# Designing a minibinder for tail assembly chaperone gp38

One methionine in gp38, a tail assembly chaperone from Enterobacterales, meets the starting 66-residue minibinder in two ways: its backbone pairs with a binder strand, while its side chain lies against a binder helix.

Target sequence: MKSITVDSTGNITGMYLSEDDISPVAGIIAVGLSDDDWKSVGPGYTYVNGSLIPPAAKTPEEVLAEQNAGKVAVNTAKKTELIAAATDRISVLQDAVDLEMATEDEAAALPLWKKYRVLLSRVDVQSPAPIVWPDKPSA

Starting binder: SFEEIKEFLDKLEKEKDKEKRRELIREFAKKHGLEAGEVNGEIVYKSDGLALYVYTPGNVLISMPN

Folding the sequences together gives this model.
């Protein structure tokens, strides 16, 4: 039997599997769920008067806020990844220049990668406008 | 998350072999970074946001303390 545990206000505090006739510890209220209810239960659900209550429908403002937060998260991850990759490339190019081992192409690439990283650092991931990502150097 | 807990309990319910059940329990505890311990003679795996109480391999409580 698959169950939820609930507090006195109907908030879900846990989930319980019982295959023996062993009850949970005293003071814990376990409610057996049907297969359909078990499939449906999730975050924000409550149990009130014998019924599993889904979370309240989201307003258009809440939906928009979640979409914007998702875009910020994706763009932040991309910015961080691109800066890390540029930093790694710059580090190797800088070492080659410092050791007087750089080819002509490497020496020319170094300032291009440095400029690219500067432009990346200025990307505003919070901007409501579509982000224009700087072009990655070809070398 | 609720989905990961449901998936774990569904797998545990379907598994008939006690040793495979113990393995599933250990895998879940490791995946979620739960520390093994004991409370009043019963096995408990705990972290700040999740507790797994193992009464038997077939009677398992996952608690989300707040």
């Amino acid at each position: 039997m698959k169950s939820i545990t609930v507090d006195s206000t109907g908030n879900i505090t846990g989930m319980y599997l019982s295959e023996d006739d062993i009850s949970p510890v005293a003071g814990i209220i376990a409610v057996g769920l049907s297969d359909d209810d078990w499939k449906s239960v999730g975050p924000g659900y409550t149990y009130v008067n014998g019924s599993l209550i889904p979370p309240a429908a989201k307003t258009p403002e809440e939906v928009l806020a979640e979409q914007n937060a998702g875009k910020v998260a994706v763009n932040t991850a991309k910015k961080t990844e691109l800066i890390a990759a540029a930093t790694d490339r710059i580090s190797v190019l800088q070492d080659a220049v410092d050791l007087e081992m750089a080819t002509e192409d490497e020496a020319a690439a170094l300032p291009l990668w440095k400029k690219y990283r500067v432009l990346l650092s200025r990307v505003d991931v919070q901007s409501p406008a579509p982000i224009v990502w700087p072009d990655k150097p070809s070398a | 998350s609720f989905e990961e807990i449901k998936e774990f309990l569904d797998k545990l319910e379907k598994e008939k072999d006690k040793e495979k059940r113990r393995e599933l329990i250990r895998e879940f505890a490791k995946k979620h970074g739960l520390e093994a311990g004991e409370v009043n003679g019963e096995i408990v795996y705990k972290s700040d946001g999740l507790a797994l109480y193992v009464y038997t391999p077939g009677n398992v409580l996952i608690s989300m303390p707040n």

Every structure and outcome here comes from computation, and none from a laboratory measurement. All mutations are in the binder, and each variant is compared with the reference, the best design so far.

## The paired strand and its neighbors

Does a variant with N to L at position 59, V to L at 60, L to Y at 61 and I to W at 62 at least match the reference?

Prediction: No, it falls far short. These strand residues normally lie along target M15 to S18, and the variant cannot be placed reliably. Added bulk may disrupt the pairing, and leucine cannot make N59's side-chain hydrogen bonds.

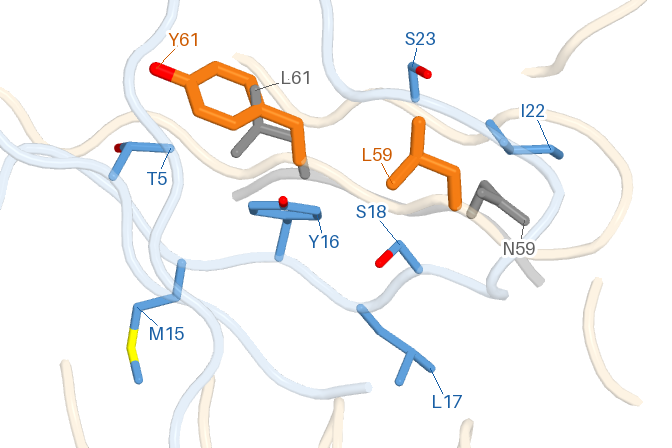
N to L at 59 and L to Y at 61 near target Y16 and S18, with old side chains gray, new ones orange and target residues blue. Each close-up shows one of several predicted models, with close polar atoms joined by dashes; only those that persist from model to model count as bonds in the text.

Could K to I at position 6 and V to L at 60 tighten the hold?

Prediction: No, it loosens. On the first helix, I6 still touches target M15 and W38 but lacks lysine's hydrogen bonds to the backbone of target W38, K39 and V41, the likely cost. L60 preserves the strand pairing.

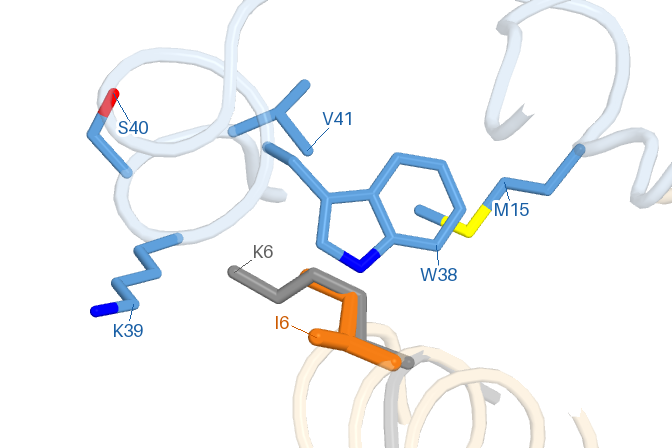
K to I at 6 near target W38, K39 and V41.

Do G to S at position 58 and M to F at 64 deserve priority?

Prediction: Not particularly; binding is about the same. Loop residue 58 keeps its backbone bond to target E19, and F64 spreads across target I12 to M15 without evident benefit.

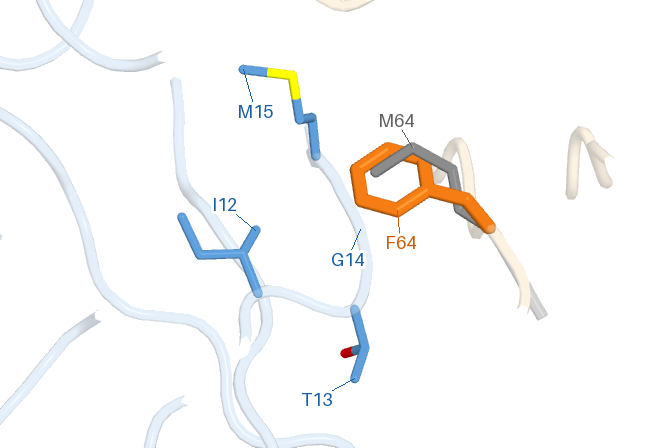
M to F at 64 beside target I12 to M15.

Does binding fall with D to E at position 10, N to D at 59, V to L at 60 and L to M at 61?

Prediction: Yes, steeply. No dependable arrangement emerges, so contacts cannot explain why. One possibility is repulsion between D59 and the target's acidic E19 and D20.

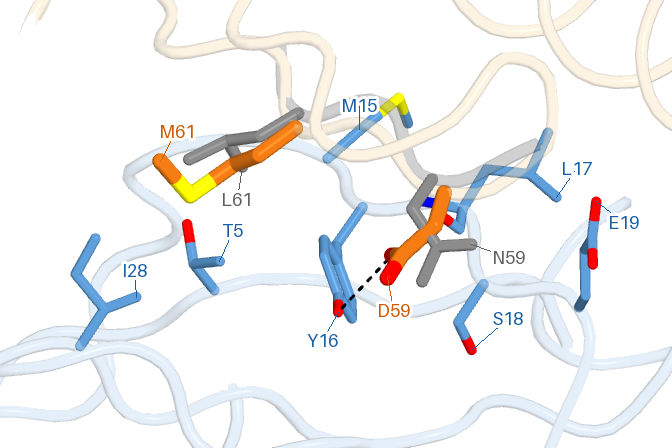
N to D at 59 and L to M at 61 near target Y16 and E19.

Would R to K at position 21, N to R at 59 and M to F at 64 tighten or loosen the grip?

Prediction: Tighten it, making this the reference. R59 trades hydrogen bonds with target Y16 and S18 for packing against both and target I22, plus a salt bridge to target D20. K21 keeps the bridge to target E19. Arginine plausibly suits this acidic loop, though its effect is not isolated.

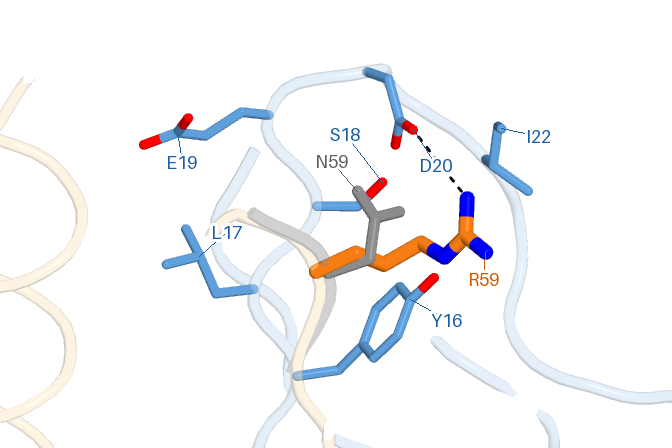
N to R at 59 near target Y16, D20 and I22.

## The hydrophobic patch and its edges

Can F to M at position 2 and L to F at 9 equal the reference?

Prediction: Yes, the variant surpasses it, and both mutations carry forward. M2 keeps the contacts with target M15 and V41 to P43. F9 adds target Y16 to leucine's contacts with target M15, L17 and W38, so its ring may fill this patch better.

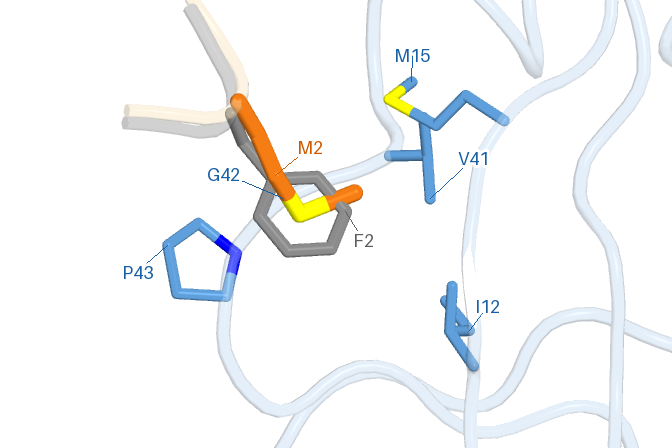
F to M at 2 near target M15, V41 and P43.

Might L to P at position 12, E to K at 13, L to E at 61 and F to Y at 64 give a tighter hold?

Prediction: No, a far looser one, with no reliable placement. Proline may distort the helix where L12 meets target L17, and K13 puts a like charge where glutamate paired with target K2.

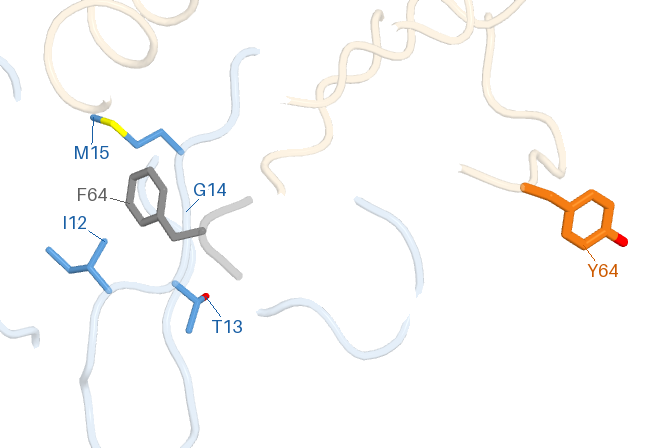
F to Y at 64 near target T13 to M15, with the variant laid onto the earlier design's pose.

Should you prioritize F to I at position 9, Y to L at 55, R to L at 59 and F to Q at 64?

Prediction: No, binding falls sharply. I9 still reaches the patch, but L55 loses a marginal contact, L59 misses target I22, and Q64 retains only its backbone bond. Thinner packing along the strand may be responsible.

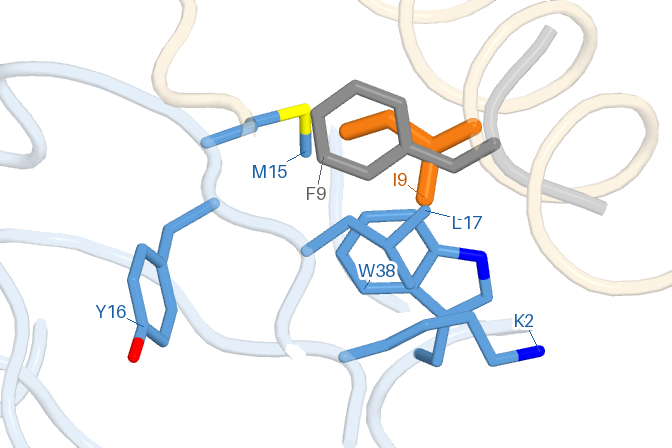
F to I at 9 near target M15, L17 and W38.

## The strand's side chains

Does binding drop after D to S at position 17, I to P at 43, G to A at 49 and S to L at 63?

Prediction: No, it rises, and all four mutations enter the reference. Where serine only grazes target T13 and G14, L63 rests against target I28. That hydrophobic contact is a plausible cause, although the other three, which make no steady target contact, could act through the fold.

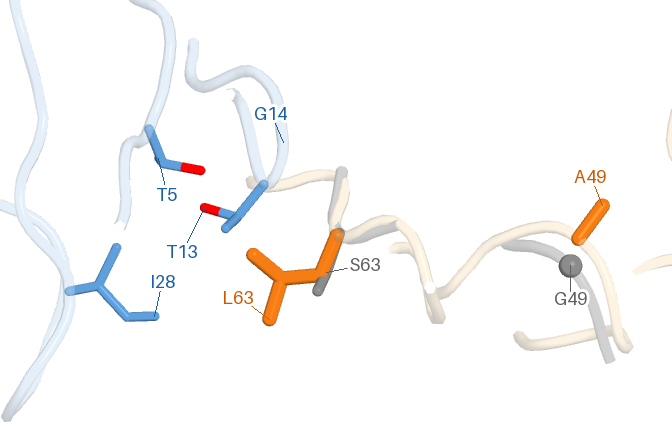
S to L at 63 and G to A at 49, with target T13, G14 and I28 and the old binder laid onto the new pose.

Would M to F at position 2 and L to E at 61 strengthen or weaken the grip?

Prediction: Weaken it. F2 adds target I12, but E61 sets a charge against target Y16, where leucine probably fits better. R59 also loses its bridge to target D20.

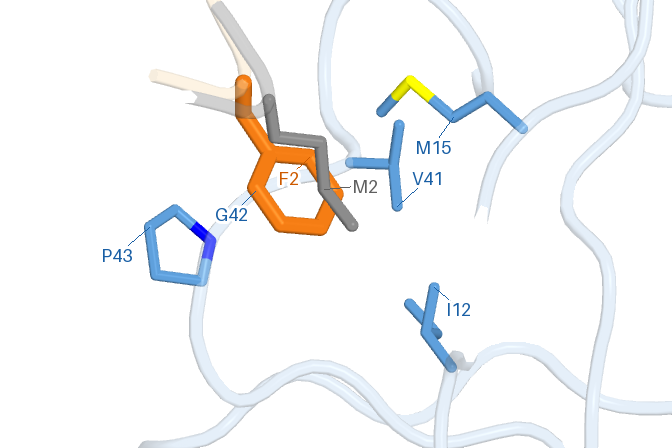
M to F at 2 near target I12, M15 and P43.

Does a variant with Y to F at position 55, R to Y at 59 and L to I at 61 clear the reference's bar?

Prediction: No, it misses widely. F55 touches target V25, and I61 stays on target Y16. Y59 lies against target S18 and P24, giving up target Y16, I22 and the D20 salt bridge, probably the main loss.

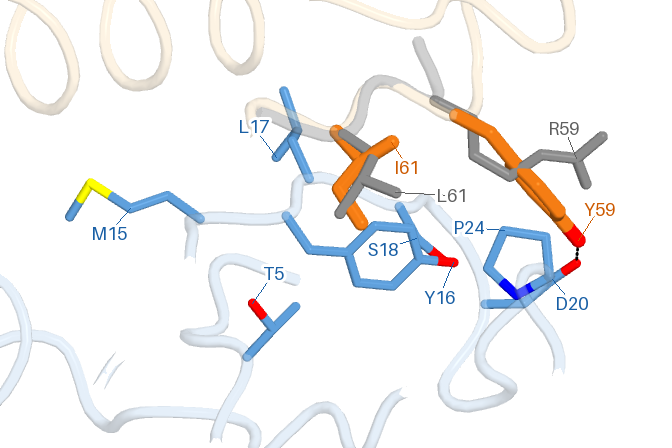
R to Y at 59 and L to I at 61 near target Y16, D20 and P24.

## The first helix and the acidic loop

Could I to R at position 5, K to R at 6 and L to F at 12 firm up the hold?

Prediction: No, it loosens greatly. F12 keeps target L17, but R5 brings charge against the target's nonpolar M15. R6 loses that methionine and the backbone bond to target K39. Both arginines may fit poorly, and the distant bridge from R59 to target D20 also disappears.

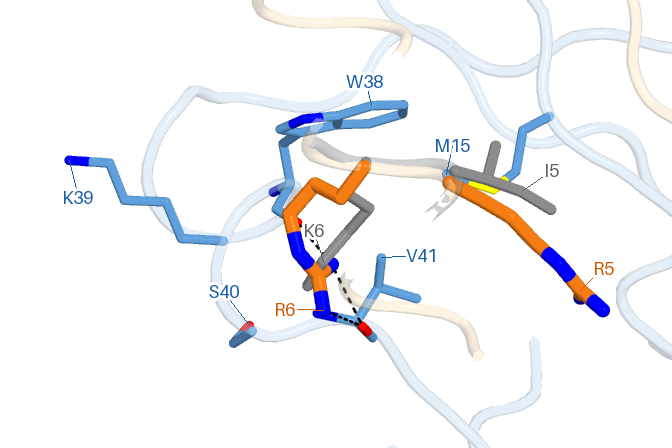
K to R at 6 and I to R at 5 near target M15 and W38.

Are M to F at position 2 and R to D at 59 worth prioritizing?

Prediction: No, binding falls. F2 again reaches target I12, while D59 swaps arginine's packing and salt bridge for a hydrogen bond to the backbone of target E19. Binder K21 and G58 both lose their bonds to that glutamate, suggesting that an added acid unsettles this region.

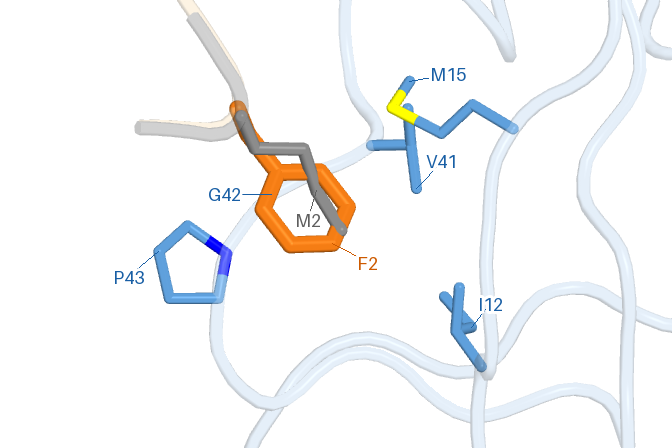
M to F at 2 beside target I12, M15 and V41.

Does binding go down with D to E at position 10 and L to E at 12?

Prediction: Yes, it does. Despite keeping the charge, E10 loses aspartate's salt bridge to target K2 and hydrogen bond to target W38, so length seems to matter. E12 still touches target L17, an unpromising partner for an acid.

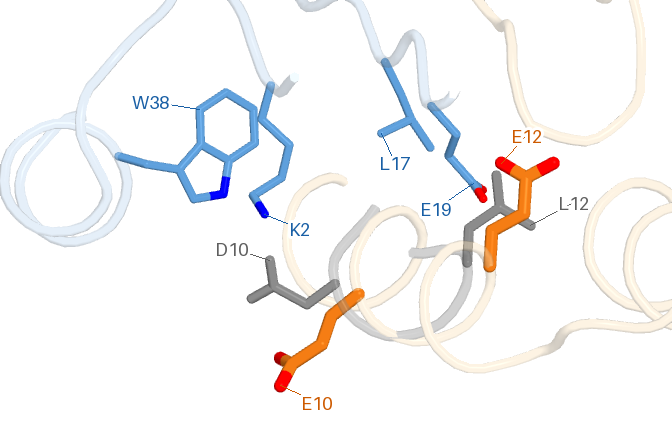
L to E at 12 and D to E at 10 near target K2, L17 and W38.

Would K to R at position 6, L to E at 12, L to M at 61 and I to E at 62 tighten or loosen the grip?

Prediction: Loosen it greatly. The complex is too uncertain to assign contacts. Acids replacing hydrophobic residues near target L17 and M15 may be costly to bury.

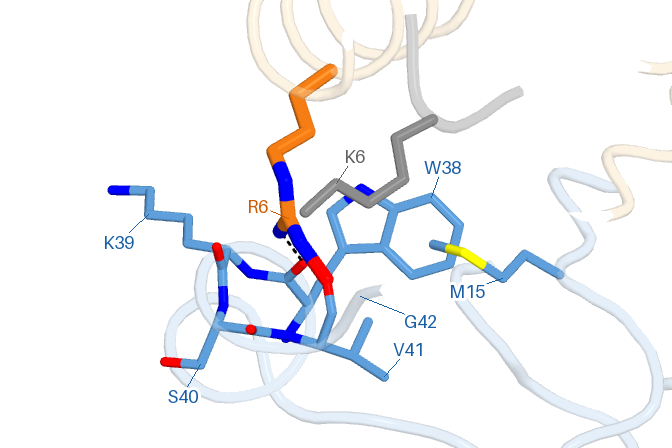
K to R at 6 near target W38, K39 and V41.

Can F to Y at position 9 and I to Y at 62 keep level with the reference?

Prediction: No, the variant falls far behind. Y9 keeps its packing and adds a hydrogen bond to the backbone of target M15, and Y62 stays paired. However, D10 loses its bond to target W38 and V60 its packing against target L17, perhaps through crowding.

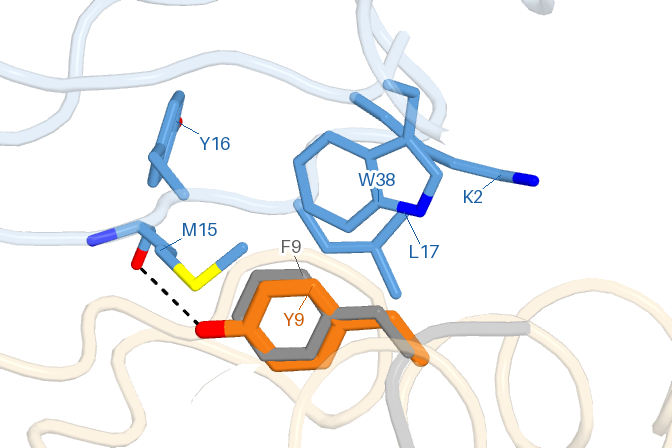
F to Y at 9 near target M15, L17 and W38.

Could I to L at position 5, K to H at 21, R to D at 59 and F to Q at 64 improve the hold?

Prediction: No, it becomes much looser. L5 keeps target M15, but the salt bridges to target E19 and D20 vanish, as does the packing at position 64. D59's hydrogen bonds to target Y16 and E19 apparently cannot compensate.

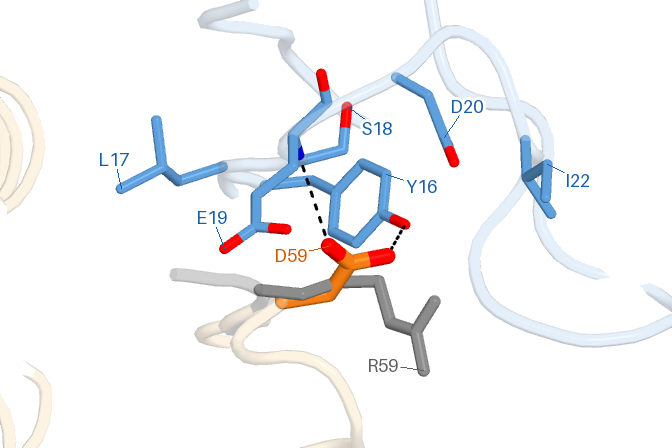
R to D at 59 near target Y16, E19 and D20.

## The whole interface

The best design combines F to M at position 2, L to F at 9, D to S at 17, R to K at 21, I to P at 43, G to A at 49, N to R at 59, S to L at 63 and M to F at 64. It is predicted to bind far better than the start, through a confidently modelled interface.

Final binder: SMEEIKEFFDKLEKEKSKEKKRELIREFAKKHGLEAGEVNGEPVYKSDALALYVYTPGRVLILFPN

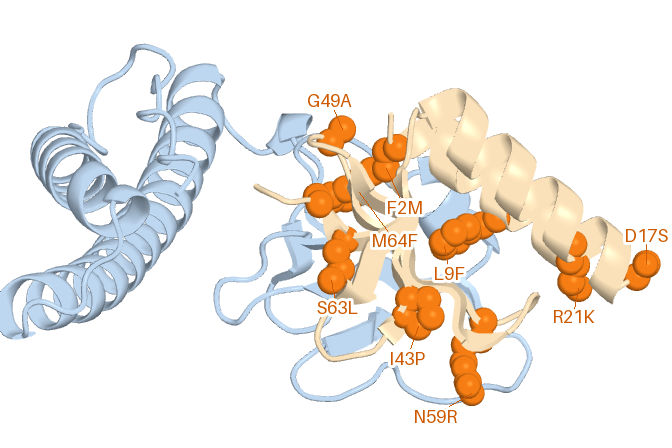
The final complex, with the target pale blue, the binder pale orange and side chains that differ from the start as orange spheres.

The predictions favor a binder whose backbone at 58, 60, 62 and 64 pairs with target E19, L17, M15 and T13. Along that stretch they prefer arginine at 59 near target D20, leucines at 61 and 63 against target Y16 and I28, and a large nonpolar residue at 64. A positive side chain at 21 complements target E19.

On the first helix, they favor hydrophobic residues at 2, 5, 9 and 12 over target M15 and L17, lysine at 6 for the backbone around target W38, and aspartate at 10 and glutamate at 13 facing target K2.

Because the mutations come in groups, each preference is an inference. With that caution, the predictions argue against acids at 12, 59, 61 or 62, bulky aromatics at 62, and replacing the binder's K6 or D10 even with a residue of the same charge.